The binder covers a patch of neighbouring strands and glycine-rich loops on a DUF3060 domain-containing protein from Roseateles. The strands expose acidic and small polar side chains along with a methionine, while the loops leave much of their backbone accessible.

Target sequence: MICTIAIAALPLSVHAQPKGVGAIEVNDKVISISGNGHQRTFPCNGRKLEVMGSDHVVTTTGECSHVDVSGANNTVNTAIQAKGVLEVAGANQKVNWKAAGEIRQEISGSDHRIVRVP

Starting nanobody (VHH): QVQLVESGGGLVQAGGSLRLSCAASGSISGLISMGWYRQAPGKQRELVAAIYSKGNTAYADSVKGRFTISRDNAKNTVYLQMNSLKPGDTAVYYCNLRLRRPGPSTFYWGQGTQVTVSS

Folding the sequences together gives this model.
């Protein structure tokens, strides 16, 4: 595994996962994953996490203010700020979430496994 | 207020094709996605296909390679081309539209159109 990556080069070549297609947008407000098959980890830092499309595996560190998972067969492991929002739509989404306080949930679709973890 | 009008359902023999259309009208801003769900008797409503404002798509595994979602942004209309239909595709198909708005609910549903696939 070549671990030395020139951070100044864009797009950044992260060798955490070997596949995935589609746009990933990360800025000071949002982490947005589109397309299919991305396997990524991001520090959320109070941002919104948007996971759209299919077959993504996304883990966050820190807390998100909002988490929005849509499409199909995505797996998301995340932490959500107190009074934050979890939205899940589509099919067969697997979401493991934690929070120190109450959150608002908006769930639609089928075959989800949405679990609050310690 | 947003309204969704589906059309294109019907009865078709196995192996045949249908094209569903869904026209959205009303205040359409902040579009996240348009898509199709279906519900067979005795089953939960499940995703069939979605197309996002960024153009990427999601499909249920059972329809990949047979169904194609597309969008006409000028008409606020989403289409589902359904090829190689199987009796297991028999269901009421619902159009779905999702808007980024303040508040808890951002989902809009059509009234549904029946698709029946005979063997």
């Amino acid at each position: 595994m070549i671990c030395t990556i020139a951070i100044a080069a864009l797009p950044l070549s992260v060798h955490a996962q070997p596949k995935g297609v589609g746009a990933i947008e990360v800025n000071d407000k949002v982490i947005s994953i589109s397309g299919n098959g991305h396997q990524r980890t991001f520090p959320c830092n109070g941002r919104k996490l948007e996971v759209m499309g299919s077959d993504h595996v996304v883990t966050t560190t820190g807390e998100c203010s909002h988490v929005d998972v849509s499409g199909a067969n995505n797996t998301v492991n995340t932490a959500i700020q107190a009074k934050g929002v979890l939205e899940v739509a589509g099919a067969n989404q697997k979401v493991n979430w934690k929070a120190a306080g109450e959150i608002r949930q908006e769930i639609s679709g089928s075959d989800h496994r949405i679990v609050r973890v310690p | 207020q947003v309204q969704l009008v589906e059309s294109g359902g019907g009865l078709v023999q196995a192996g045949g094709s249908l094209r569903l259309s869904c026209a959205a009208s009303g205040s359409i801003s902040g579009l996240i996605s348009m898509g199709w769900y279906r519900q067979a008797p005795g089953k939960q409503r499940e995703l069939v296909a979605a197309i996002y404002s960024k153009g990427n798509t999601a499909y249920a595994d059972s329809v990949k390679g047979r169904f194609t979602i597309s969008r006409d942004n000028a008409k606020n209309t989403v289409y589902l081309q359904m090829n190689s239909l199987k009796p297991g595709d028999t269901a009421v198909y619902y159009c779905n539209l999702r808007l980024r708005r303040p508040g808890p609910s951002t989902f809009y549903w059509g009234q549904g159109t029946q698709v029946t696939v005979s063997s």

Residues are numbered sequentially along each chain, not by an antibody scheme. All structures and binding outcomes here are computed, and none is measured.

In the starting model, the binder's CDR2 lies over target M52, G53 and S70 and reaches target E25. Its CDR3 sets arginines against target E50, D68 and E87, and its framework meets the target's loops. Each round modifies the running best and is compared with it.

Round 1 combines L31I, Y52F and T57A, and predicted binding is greatly improved. Binder Y52 in CDR2 hydrogen-bonds to target S70 and the G71 backbone. F52 gives up those bonds but still rests on target M52, G53 and S70, and now on G71, a flat patch that plausibly suits a nonpolar ring. Binder residue 31 has no lasting contact, and residue 57 only grazes the target. Nearby, binder N56 gains a hydrogen bond to the target M52 backbone, while binder R45 loses one to target S110. No substitution can be credited alone, and all three enter the running best.

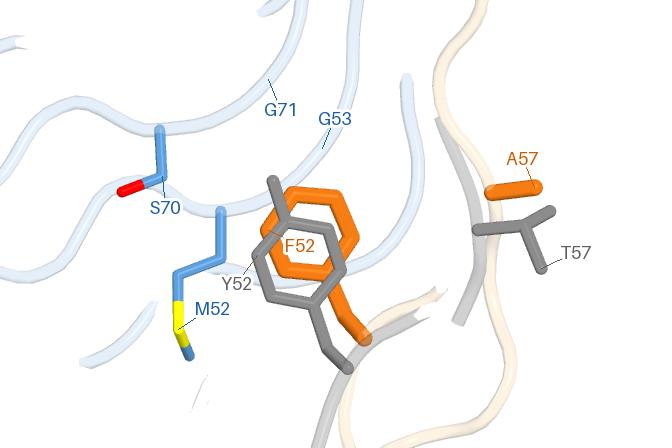
Y52F and T57A beside target M52, G53, S70 and G71, with old side chains gray, new ones orange and target residues blue. Throughout, dashed lines are the polar contacts of just the one model drawn; a bond that most other predictions lack is treated as absent in the text.

Round 2 makes I32V in CDR1, and predicted affinity decreases sharply. Binder I32 leans on target M52, whereas the valine variant has no reliable placement on the target. The shorter side chain may not reach far enough, though that hardly explains so large an effect.

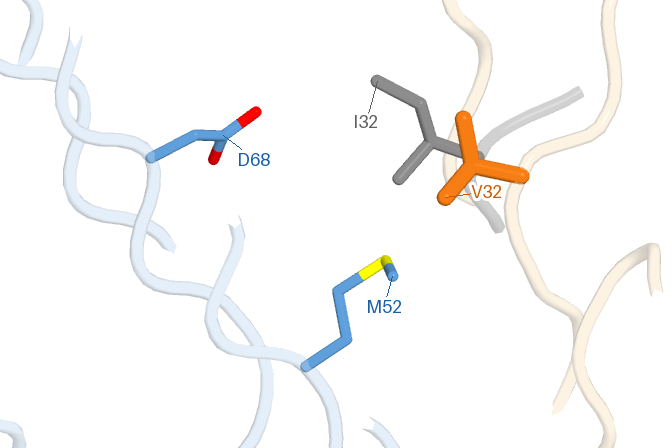
I32V with target M52 and D68.

Round 3 tries R98K in CDR3, which greatly reduces predicted binding. Lysine keeps the salt bridges to target D68 and E87, but merely touches target S70, where arginine forms a hydrogen bond. Positive charge alone appears insufficient: arginine's broad guanidinium group is probably better at engaging these partners together.

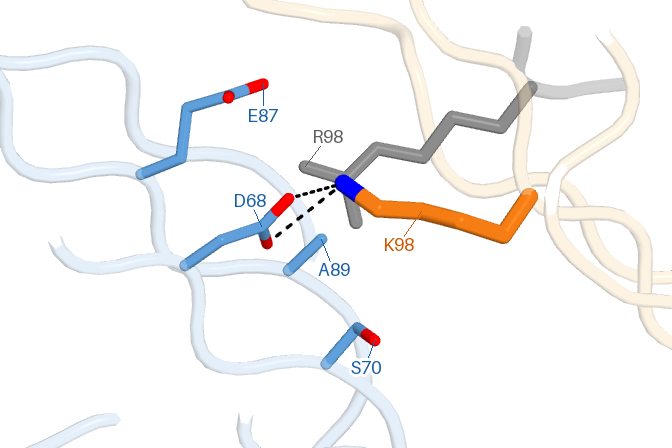
R98K among target D68, S70, E87 and A89.

Round 4 brings R98V, S105D and F107M, and predicted affinity falls steeply. No dependable complex emerges. Valine cannot replace binder R98's salt bridges, aspartate puts a negative charge where binder S105 hydrogen-bonds to target E87, and methionine removes the ring lying on target A89 and S108. Any of these could contribute.

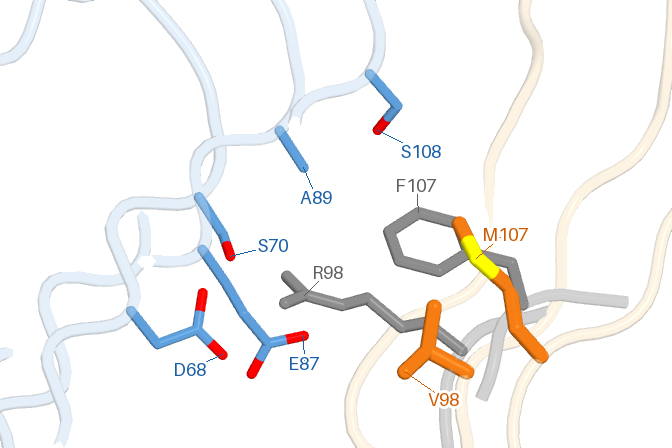
R98V and F107M, overlaid on the earlier pose, with target D68, S70, E87, A89 and S108.

Round 5 tests S105K alone, and predicted binding is much reduced. Binder S105 holds target E87 through both its backbone and its hydroxyl. A lysine might seem a good partner for glutamate, yet the variant's pose is uncertain, suggesting that this spot favors a short hydrogen-bonding group over a long charged one.

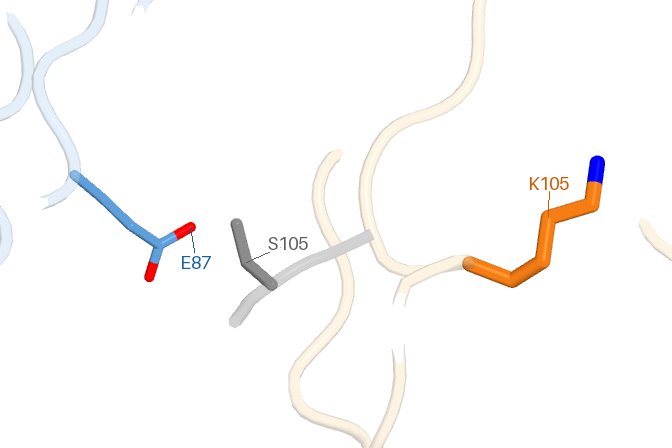
S105K, overlaid on the earlier pose, beside target E87.

Round 6 pairs N56Y with S105G, and predicted affinity decreases by a wide margin. In CDR2, the tyrosine spreads over target G22, S34 and G35 but forfeits asparagine's hydrogen bonds to the target G35 and M52 backbone. Binder K54 also loses its packing against target S34. Glycine retains the backbone bond to target E87, but has no hydroxyl to offer and may loosen CDR3. This round alone cannot separate the two effects.

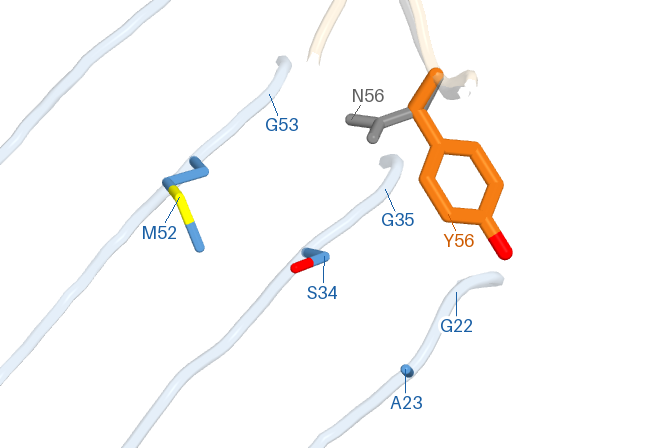
N56Y with target G22, A23, S34, G35, M52 and G53.

Round 7 introduces R101G, and predicted binding is improved. Neither residue makes a persistent contact with the target, so contacts do not explain the gain. Glycine might help CDR3 adopt its bound shape. The substitution joins the running best.

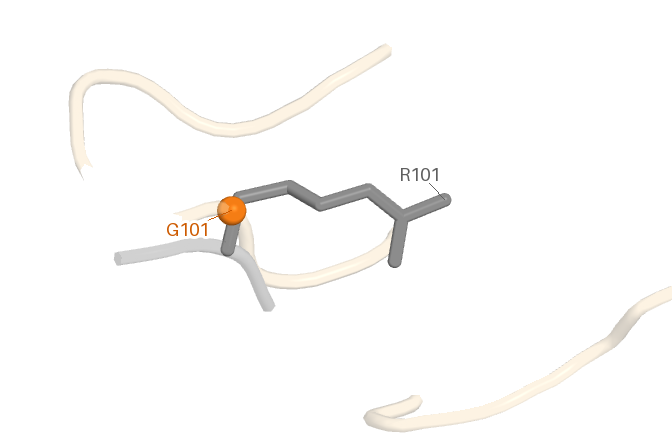
R101G, with no target residue near enough to be drawn.

With F52L, A58R and S105R in round 8, predicted binding is heavily reduced. The variant finds no convincing pose. Leucine removes the flat ring covering target M52, G53, S70 and G71, and arginine may crowd the place where binder A58 sits against target G53 and G71. S105R repeats the exchange of serine for a long cation seen in round 5.

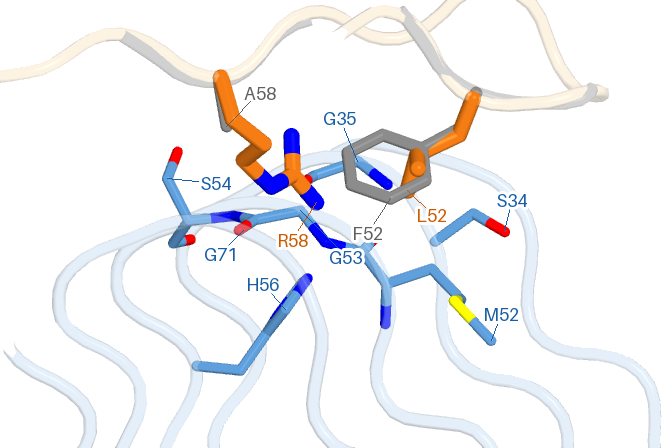
F52L and A58R, overlaid on the earlier pose, with target S34, G35, M52, G53, S54 and G71.

Round 9 combines R98Y and G103L, bringing a large decrease in predicted affinity. The binder's position becomes uncertain. Tyrosine can donate a hydrogen bond but lacks the charge to pair with target D68 and E87. Binder G103 only brushes target H66, so leucine there might act through the shape of the loop.

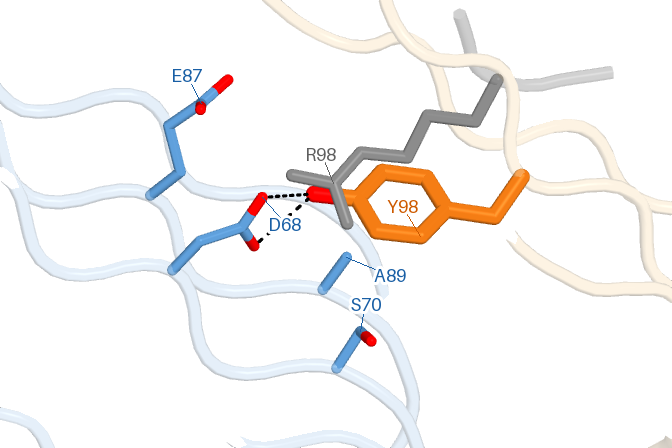
R98Y among target D68, S70, E87 and A89.

In round 10, F52I and S105H leave predicted binding greatly reduced. No trustworthy pose is available to inspect. Isoleucine is hydrophobic, but its branched shape may cover the patch around target G53 less well than a ring. Histidine is also much bulkier than the serine that bonds to target E87.

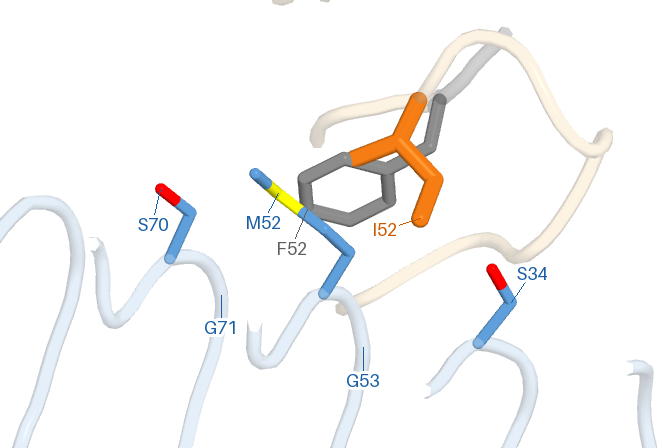
F52I, overlaid on the earlier pose, with target S34, M52, G53, S70 and G71.

Round 11 makes N56Y by itself, and predicted binding is essentially unchanged. The tyrosine keeps contact with target S34 and G35, adds G22, and hydrogen-bonds to the backbone of target A23 instead of M52. Binder K54 no longer packs against target S34. The trade looks even, and the running best stays. This points to S105G as the likelier cause of the loss in round 6, although R101G has been added since.

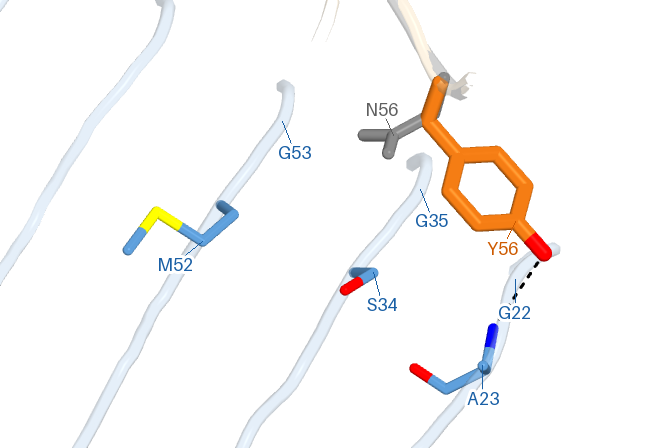
N56Y beside target G22, A23, S34, G35, M52 and G53.

Round 12 tries R98I with S105F, and predicted affinity drops markedly. The model cannot dock the variant reliably. Both substitutions put hydrophobic side chains in place of polar partners of target E87, and target D68 loses its salt bridge partner too. Covering carboxylates without bonding to them is generally costly.

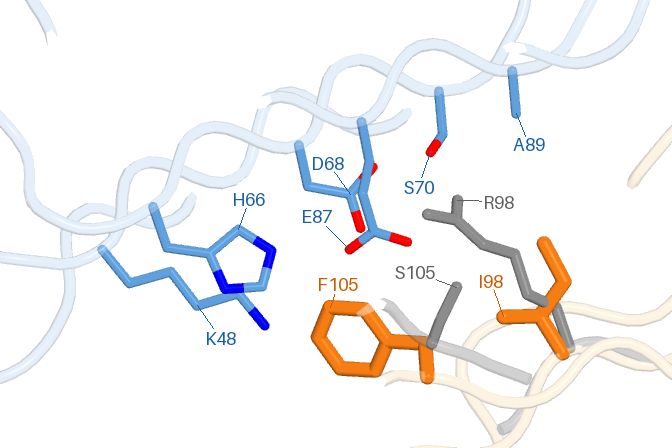
R98I and S105F, overlaid on the earlier pose, with target K48, H66, D68, S70, E87 and A89.

For I32D and G103R in round 13, predicted binding is strongly reduced. Again the pose is unresolved. Aspartate replaces the binder's hydrophobic contact with target M52 and would bring negative charge near target D68. Arginine adds bulk at a loop glycine, so the loss cannot be assigned to either alone.

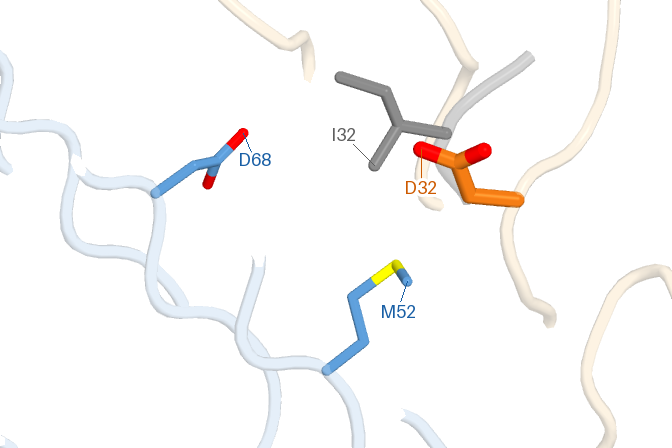
I32D with target M52 and D68.

Round 14 makes A58L, R100K and P104Y, and predicted affinity decreases substantially. No clear binding mode remains. Leucine may be too large for the approach to target G53 and G71, and lysine could alter binder R100's salt bridge with target E50. Tyrosine replaces a proline that rests on target R104 and E106 and probably stiffens CDR3.

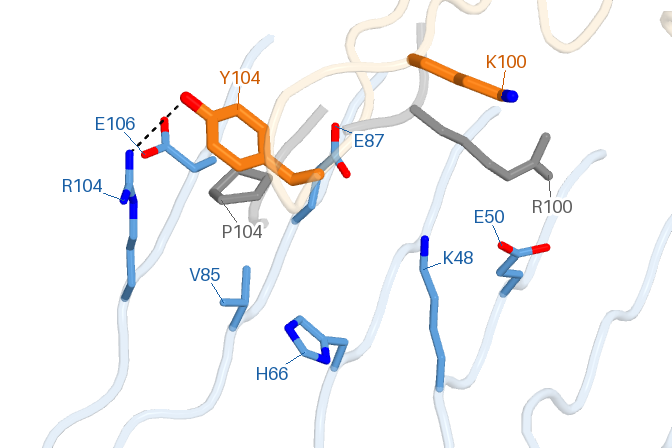
R100K and P104Y with target K48, E50, H66, V85, E87, R104 and E106.

Round 15 tests I32Q, and predicted binding stays about level. Glutamine still touches target M52 and adds hydrogen bonds to target D68 and S70. These may only repay the cost of burying a polar group. Unlike valine, it evidently has enough reach, but it does not displace the running best.

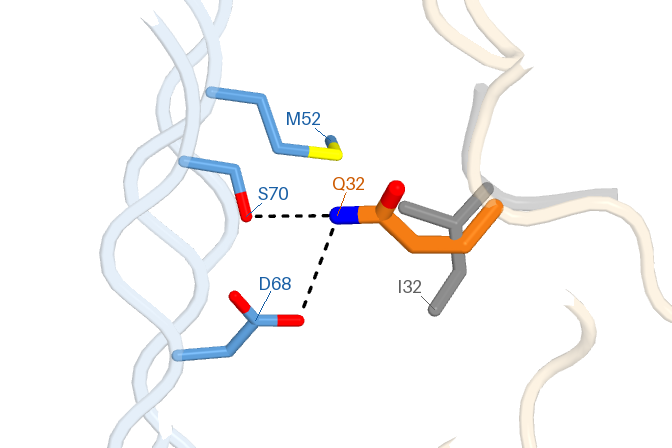
I32Q with target M52, D68 and S70.

Round 16 combines F52S and Y59F, and predicted binding is reduced considerably. The complex is no longer modelled with any certainty. Serine would leave much of the patch under binder F52 uncovered, while binder Y59 only skims target A72. The missing ring is the more plausible cause, though it is not isolated.

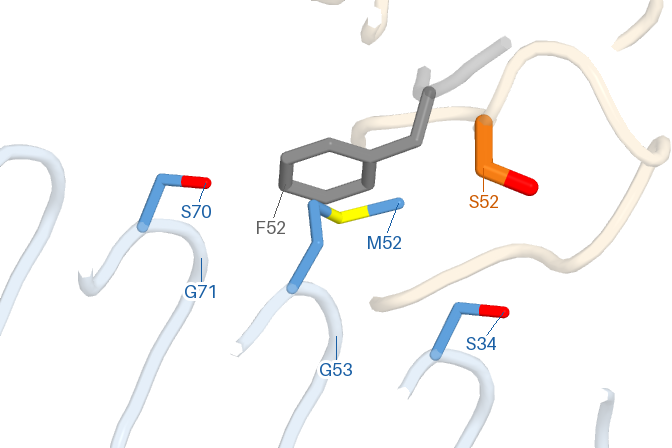
F52S with target S34, M52, G53, S70 and G71.

Round 17 puts I32Q and N56Y together, and predicted affinity increases. Binder Q32 hydrogen-bonds to target D68 and S70, now without packing against M52. Binder Y56 lies across target G22, S34 and G35 and bonds to the A23 backbone. Binder P104 gains contact with target E87, while binder K54 and F107 lose their packing on target S34 and S108, respectively. Each substitution is neutral alone on the same background, so the gain belongs to the pair, perhaps through a small shift in how the binder sits. Both enter the running best.

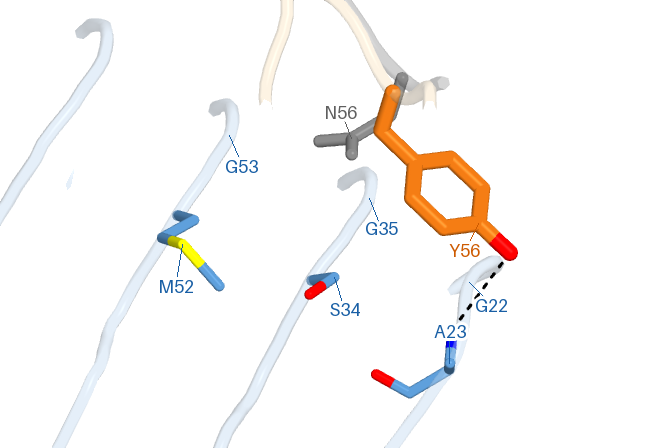
N56Y against target G22, A23, S34, G35, M52 and G53.

Round 18 applies Y56F, R98S and P104F, and predicted binding is greatly reduced. The variant has no well-defined pose. Phenylalanine at binder position 56 lacks the hydroxyl for bonding to target A23, serine cannot form salt bridges with target D68 and E87, and P104F removes the proline fitted against target V85, E87, R104 and E106. Their separate costs are unknown.

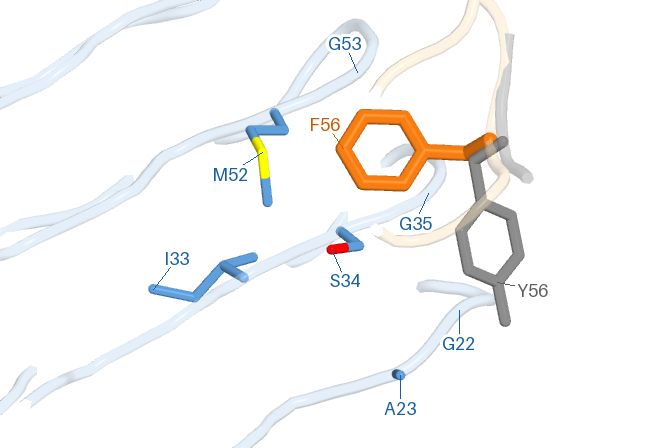
Y56F, overlaid on the earlier pose, with target G22, A23, I33, S34, G35, M52 and G53.

The best design overall comes from round 17 and carries L31I, I32Q, Y52F, N56Y, T57A and R101G. Its interface is modelled with confidence, and its predicted binding is greatly improved over the start.

Final nanobody: QVQLVESGGGLVQAGGSLRLSCAASGSISGIQSMGWYRQAPGKQRELVAAIFSKGYAAYADSVKGRFTISRDNAKNTVYLQMNSLKPGDTAVYYCNLRLRGPGPSTFYWGQGTQVTVSS

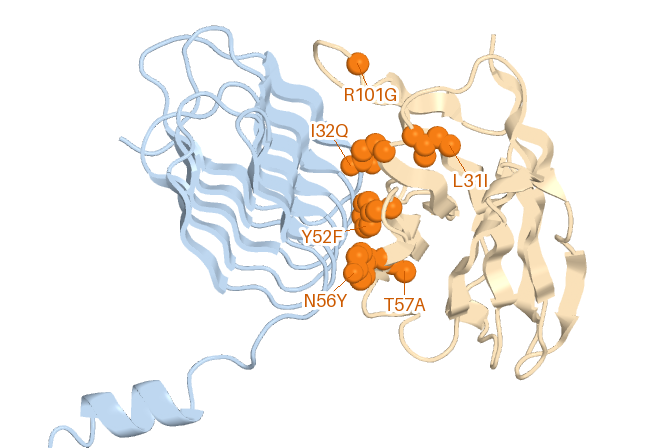
The final complex, with the target pale blue, the binder pale orange and side chains that differ from the start as orange spheres.

The predictions favor a binder that meets the target's acidic strands with well-fitted polar groups. The clearest preferences are arginine at binder position 98, spanning target D68, S70 and E87, and serine at 105, bonded to target E87. Lysine is a poor replacement at either position. Binder R100 and K54 supply further salt bridges to target E50 and E25.

Over the flatter, glycine-rich surface, the models favor rings and close approach: binder F52 on target M52, G53, S70 and G71, with a small A58 beside it. Binder Y56 at the target's G22 and G35 loops helps in combination with binder Q32 bonding to target D68 and S70. In CDR3, glycine is preferred to arginine at 101 and proline is retained at 104. Framework residues Y37, L47 and D61 complete the interface at target G90, A91 and N73.

The predictions argue against replacing binder R98 or S105, or shortening residue 32 to valine. Removing the ring at 52, placing an acid at 32 and enlarging 58, 103 or 104 also look unfavorable, although those changes are tested only alongside others.